Engineer: A glutamate on one of the target's helices sits against the antibody's heavy CDR-H3 loop. The target is a DUF5659 domain-containing protein, with this sequence: MSRDRLHGDLICTEDGYKTCDLYLAAFFATAGCPIKSTTRDAKKVFFLFENNELIEKLKSDYFLRQAKVDALSYADNIKSLKSLCASIIGSRDSHR

The starting Fv, numbered sequentially along each chain, is: VH: EVQLVQSGAEVKKPGASVKVSCKASGYNIANHYMYWVRQAPGQGLEWIGEIHPALGRKNFNEKFKSRATLTVDTSTSTAYLELSSLRSEDTAVYYCARDLSLDYWGQGTLVTVSS VL: DIQMTQSPSSLSASVGDRVTITCKASQNINYFLAWFQQKPGKAPKGLIRSATTLVSGVPSRFSGSGSGTDFTLTISSLQPEDFATYYCQQYSGNPTTFGQGTKVEIK

The two are predicted to dock like this:
Amino acid sequence: MSRDRLHGDLICTEDGYKTCDLYLAAFFATAGCPIKSTTRDAKKVFFLFENNELIEKLKSDYFLRQAKVDALSYADNIKSLKSLCASIIGSRDSHR
Amino acid sequence: EVQLVQSGAEVKKPGASVKVSCKASGYNIANHYMYWVRQAPGQGLEWIGEIHPALGRKNFNEKFKSRATLTVDTSTSTAYLELSSLRSEDTAVYYCARDLSLDYWGQGTLVTVSS
Amino acid sequence: DIQMTQSPSSLSASVGDRVTITCKASQNINYFLAWFQQKPGKAPKGLIRSATTLVSGVPSRFSGSGSGTDFTLTISSLQPEDFATYYCQQYSGNPTTFGQGTKVEIK
């Protein structure tokens, strides 16, 4: 699985389901999959998820437009992850 | 190595309950779905339900929803299926199996329901 | 619910034969299909996951193919230990569902 795909202005990788796609990451979180770690590369924040069967299925559902999620929970997770990204970017910039 | 070891065979009367255990080793039981599947004599496989301890998720086949209880004790690495209000048609081998693709199976627990 | 239909329901074959079993889903399940082998009195054993991925320790004479709605399990050269009942399972949608099984018998 070496097929990285650009999705708008976001970049996804295969490495442990690491993604900078905030909306995909919010979907995983809404499905109950915890973020294992975050990393920063310049102004992008990458979310790492465990590589397992559930994540593989959720990713497929998402990109095939077959994903279903509780709308309010998804919105809350988007807001939460946006806050997290702002904190990570602001924190690292203040150390420079 | 992943292993799922189930409790021994049970004989029950109609109306009773049974609790089948499934002890997991070789992985962290909290981080994976555990599925329960049964097989009546000479029949195919029938899904009962599933549980993911860390995600706090449970799903049940509608047929069993009112009578089945799924739990996991992470401190003993043991999953449990409890089935109440037993009937003769509940006579089957009950299996636990790990993850969506059911990659590892317990050896099975025969539950016989007879008068 | 997603219905899984296996065919044939049984077949007779000889050692060395190529055996093909099919599984048809009532709707698109992408590649979220598994195959199992079950011998009398034993638990099912995983053979294939994700339609084509051989489970660790499974002999290479077993292979899976297909995607979407039509799937095939192939045993390239049947061995004496392969006489068993084979099941498919979809894990794309809830609830997960199984085919009725295909019994492979010695001719």

How do they meet?

Analyst: All structures and outcomes here are computed predictions, untested by experiment. That glutamate, target E53, hydrogen-bonds with heavy S101 and the heavy L100 backbone, but lies near the like-charged heavy D99. Light F32 rests against target E56, K57 and S60, while CDR-H2 reaches target A31 and G32.

Engineer: What happens with heavy S101N and light F32W/S50R?

Analyst: The modelled interface improves, and this becomes the working design. Light R50 makes a salt bridge to target E53 where serine had no steady contact, and the larger light W32 covers the same residues as phenylalanine. Heavy N101 lies against E53 without serine's hydrogen bonds.

Target E53 also gains a salt bridge from light R49 and a hydrogen bond from light Y91, and is no longer near heavy D99. Heavy L100 gains contact with target L54 but loses its backbone bond, and light N30 loses its bond to target S60. Better charge pairing plausibly helps, though no substitution is isolated.

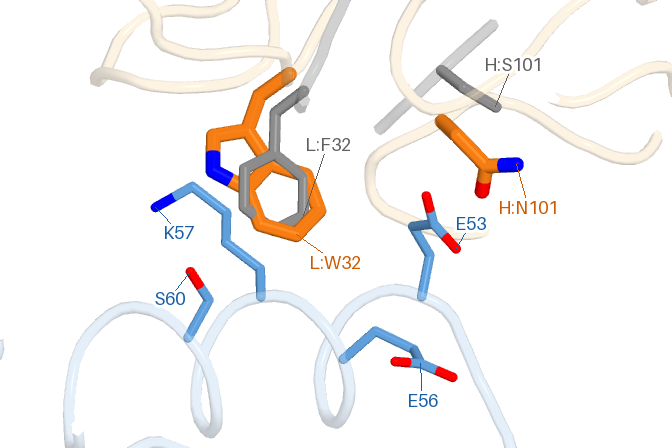
Light F32W and heavy S101N beside target E53, E56, K57 and S60, with old side chains gray, new ones orange and target residues blue. In every panel, a dashed line is a polar contact in that particular model; a bond that most other predictions lack is treated as absent in the text.

Engineer: And heavy H52Y?

Analyst: The modelled interface is essentially unchanged, so histidine stays. Both side chains hydrogen-bond to the target G32 backbone, and tyrosine's added contact with target L54 brings no evident benefit.

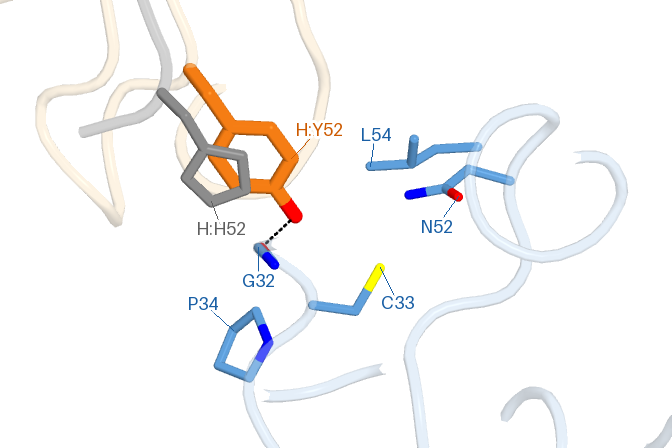
Heavy H52Y with target G32, P34, N52 and L54.

Engineer: What about heavy A54G/R57H?

Analyst: Together they improve the modelled interface and are carried forward. Heavy A54 only grazes target P34, and glycine has no lasting contact. Heavy H57 merely brushes target T30, whose backbone arginine hydrogen-bonds to. These losses don't explain the gain.

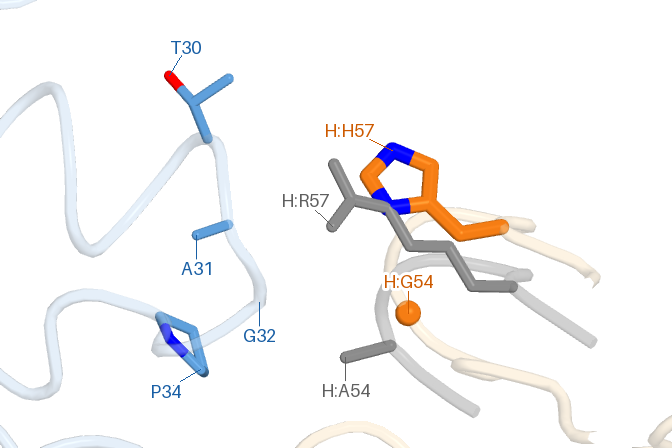
Heavy A54G/R57H near target T30, A31, G32 and P34.

Engineer: How does light R50T/Y91F fare?

Analyst: The modelled interface deteriorates sharply, leaving no reliable placement, and the pair is dropped. Threonine cannot supply arginine's salt bridge to target E53, and phenylalanine lacks the hydroxyl that bonds to it. That carboxylate probably needs its polar partners.

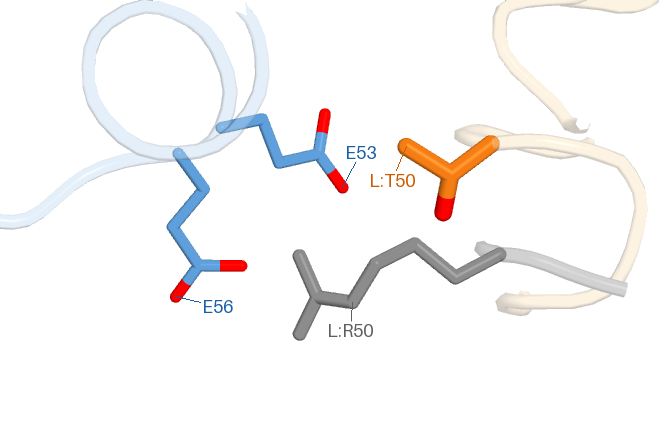
Light R50T beside target E53 and E56.

Engineer: Suppose the step is light Y91R/S92Y?

Analyst: It is discarded, because the modelled interface deteriorates severely and the binding mode becomes uncertain. Light Y91 offers target E53 a ring as well as a hydrogen bond, and light S92 bonds through its backbone to target K57. Arginine suits E53 in charge, but its shape, or tyrosine's bulk next door, may not fit.

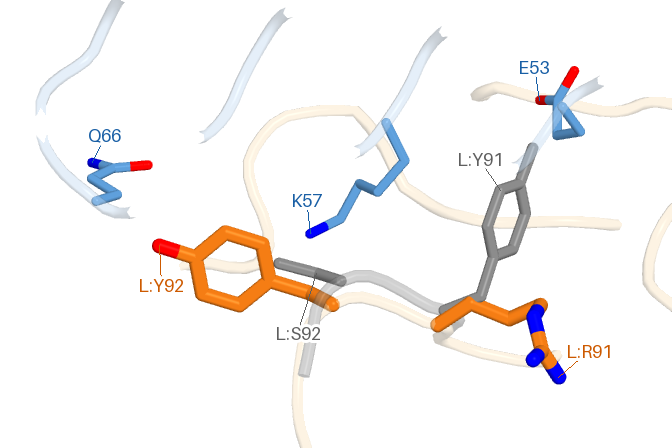
Light Y91R/S92Y laid onto the earlier design's pose, with target E53, K57 and Q66.

Engineer: What comes of heavy H32I with light W32F/R50S?

Analyst: A large deterioration of the modelled interface, with no trustworthy arrangement, so none is kept. Isoleucine cannot reproduce heavy H32's hydrogen bond to target E50. The light substitutions restore the starting residues, shrinking the ring against the helix and removing a salt bridge to target E53. Any of these could matter.

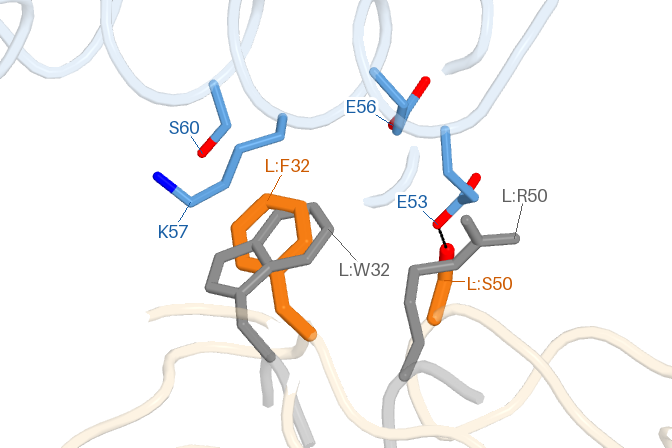
Light W32F/R50S with target E53, E56, K57 and S60.

Engineer: And light W32N/S92Q?

Analyst: The modelled interface deteriorates, and the working design stands. The antibody sits differently: light N32 just skims target E56, where tryptophan spans E56, K57 and S60, and light Q92 loses the backbone bond to K57. A broad ring may help seat the light chain, though either substitution could cause the shift.

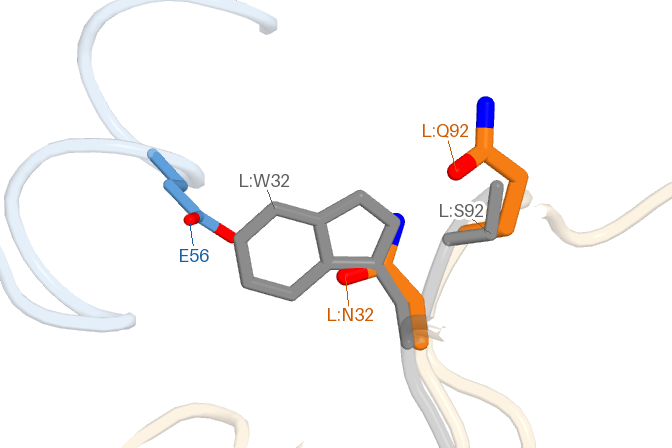
Light W32N/S92Q near target E56, with the old binder laid onto the new pose.

Engineer: What does heavy D103T do?

Analyst: It improves the modelled interface and joins the working design. Neither residue steadily touches the target, but heavy R98 gains a salt bridge to target E50. Removing a nearby negative charge may free that arginine to reach across.

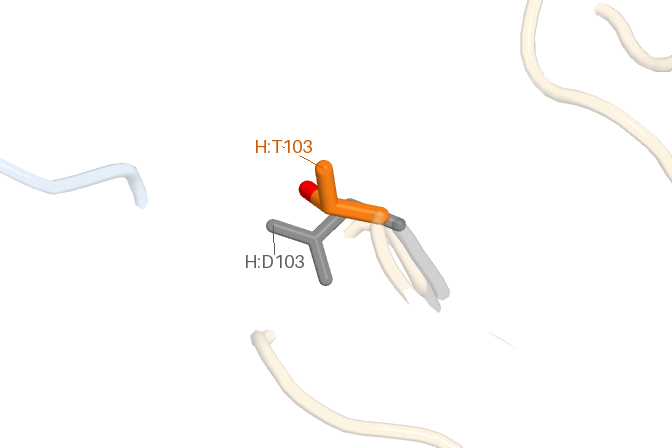
Heavy D103T, with no target residue close enough to be drawn.

Engineer: Then what of heavy R98A?

Analyst: The modelled interface deteriorates drastically, with no dependable docking, so arginine stays. Alanine has neither the reach nor the charge to pair with target E50. This lone substitution shows that the arginine matters, probably through that bridge and perhaps by supporting the loop.

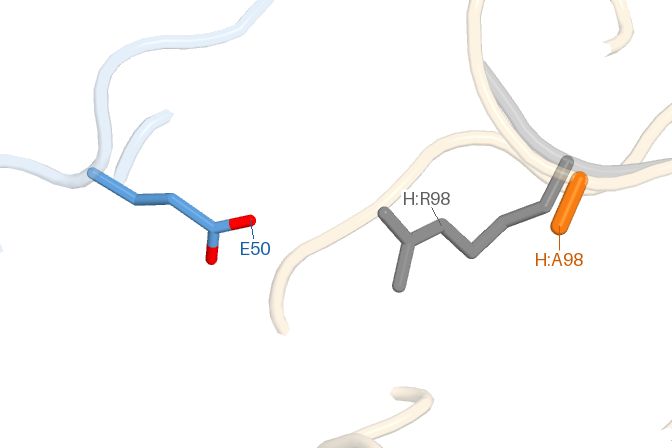
Heavy R98A laid onto the earlier design's pose, with target E50.

Engineer: How about heavy N31A/L55V with light W32N?

Analyst: They are set aside, as the modelled interface deteriorates greatly and no clear orientation emerges. Heavy N31 lies against target P34, heavy L55 skims target A29 through G32, and light W32 covers the helix. Every replacement is smaller, so lost surface contact is a plausible cause.

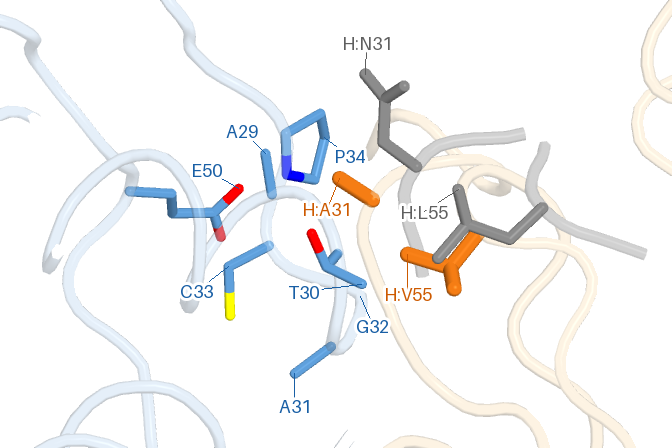
Heavy N31A/L55V laid onto the earlier design's pose, with target A29 through P34 and E50.

Engineer: What follows from heavy D99E with light V55E?

Analyst: The modelled interface improves, and both are adopted. Heavy E99, a methylene longer than aspartate, reaches target N52 where there was no stable contact. Light position 55 makes none with either residue. The extra reach may help, but the credit can't be divided.

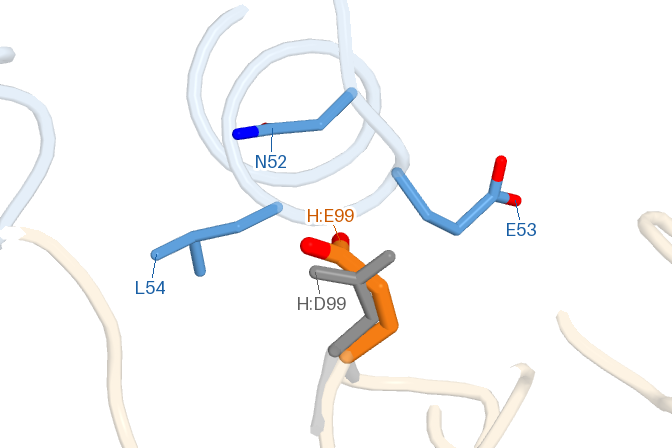
Heavy D99E with target N52, E53 and L54.

Engineer: And heavy Y33A with light R49Y/Y91F?

Analyst: Here the modelled interface deteriorates badly, without a credible placement, and the working design is retained. Alanine removes the ring against target L54, while the light substitutions take a salt bridge and a hydrogen bond from target E53. Both hydrophobic and polar losses could contribute.

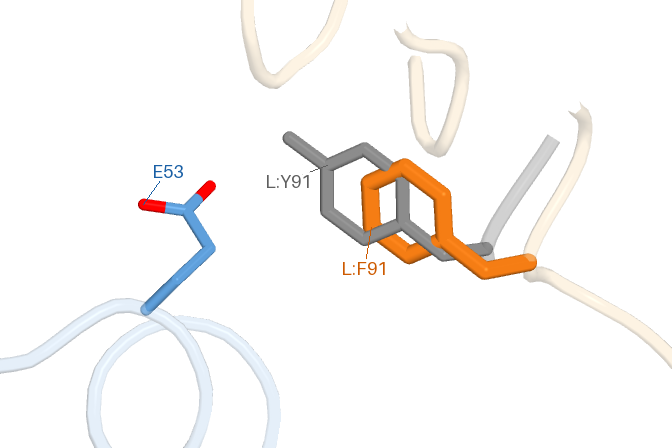
Light Y91F laid onto the earlier design's pose, with target E53.

Engineer: What about light S92D alone?

Analyst: The modelled interface deteriorates, so serine remains. Aspartate keeps the backbone bond to target K57, nestles against it and adds a salt bridge, but also approaches target D61. Repulsion there may outweigh the new pairing.

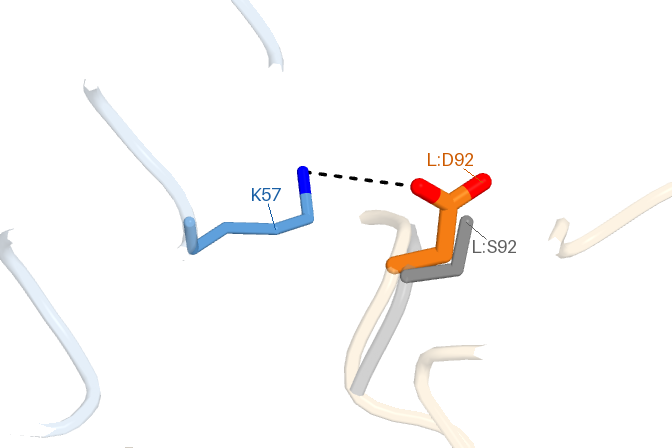
Light S92D beside target K57.

Engineer: How does heavy R98K/L100F turn out?

Analyst: The modelled interface deteriorates steeply, the placement is unresolved, and neither is kept. Lysine retains the charge facing target E50 but lacks arginine's reach and forked hydrogen bonding. Phenylalanine may crowd the space that leucine fills against target L54 and K57. Either could be responsible.

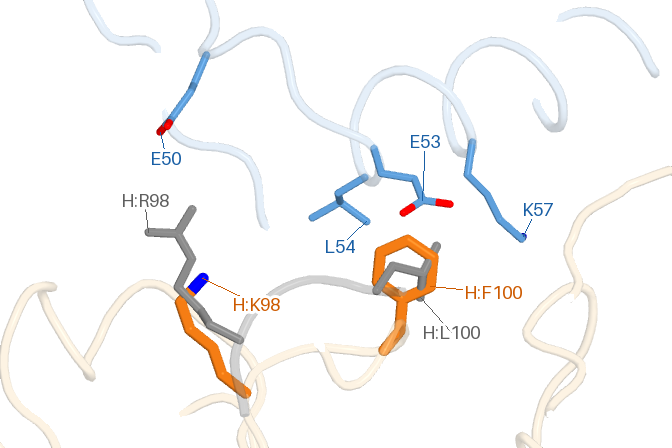
Heavy R98K/L100F with target E50, E53, L54 and K57.

Engineer: And heavy H32F with light R50Y?

Analyst: The modelled interface deteriorates markedly, with no convincing complex, so these are dropped. Phenylalanine cannot hydrogen-bond to target E50 as histidine does, and tyrosine cannot form arginine's salt bridge with target E53. Aromatic bulk seems a poor replacement for these interactions.

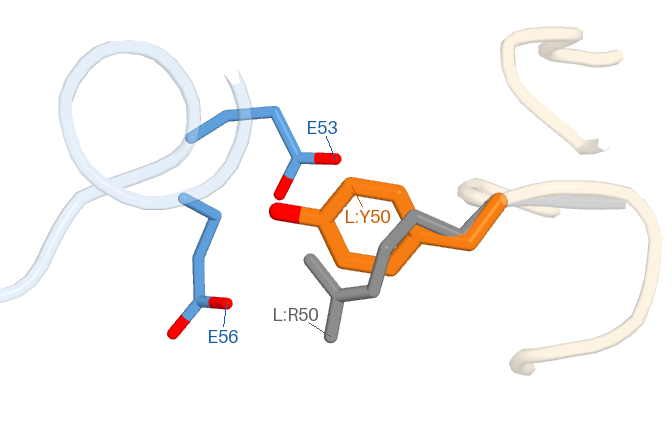
Light R50Y laid onto the earlier design's pose, with target E53 and E56.

Engineer: Which design is best overall?

Analyst: The one carrying heavy A54G/R57H/D99E/S101N/D103T and light F32W/S50R/V55E. Its modelled interface is confidently placed and greatly improved over the start. Its sequence is: VH: EVQLVQSGAEVKKPGASVKVSCKASGYNIANHYMYWVRQAPGQGLEWIGEIHPGLGHKNFNEKFKSRATLTVDTSTSTAYLELSSLRSEDTAVYYCARELNLTYWGQGTLVTVSS VL: DIQMTQSPSSLSASVGDRVTITCKASQNINYWLAWFQQKPGKAPKGLIRRATTLESGVPSRFSGSGSGTDFTLTISSLQPEDFATYYCQQYSGNPTTFGQGTKVEIK

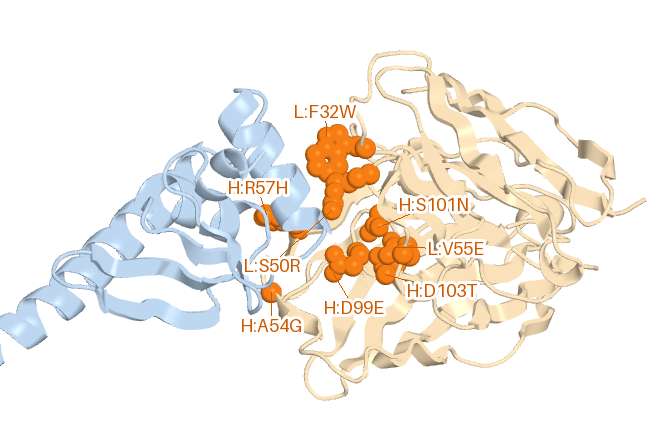
The whole final complex, with the target pale blue, the binder pale orange and side chains that differ from the start as orange spheres.

Engineer: So what does this target want from a binder?

Analyst: The predictions favor positive charges and hydrogen-bond donors around its glutamates. Target E53 takes light R49, R50 and Y91, with heavy N101 alongside, while target E50 takes heavy R98 and H32. They also favor a broad ring at light 32 across target E56, K57 and S60, heavy Y33 and L100 against target L54, and a small, neutral light S92 whose backbone meets K57. At the edges, heavy N31, H52 and E99 meet target P34, G32 and N52.

They disfavor stripping the glutamates of partners, shrinking those contacting side chains, and placing acids near target D61 or at heavy 103. Most of these preferences rest on combined substitutions; the clearest individual evidence is for arginine at heavy 98, threonine over aspartate at heavy 103, and serine over aspartate at light 92.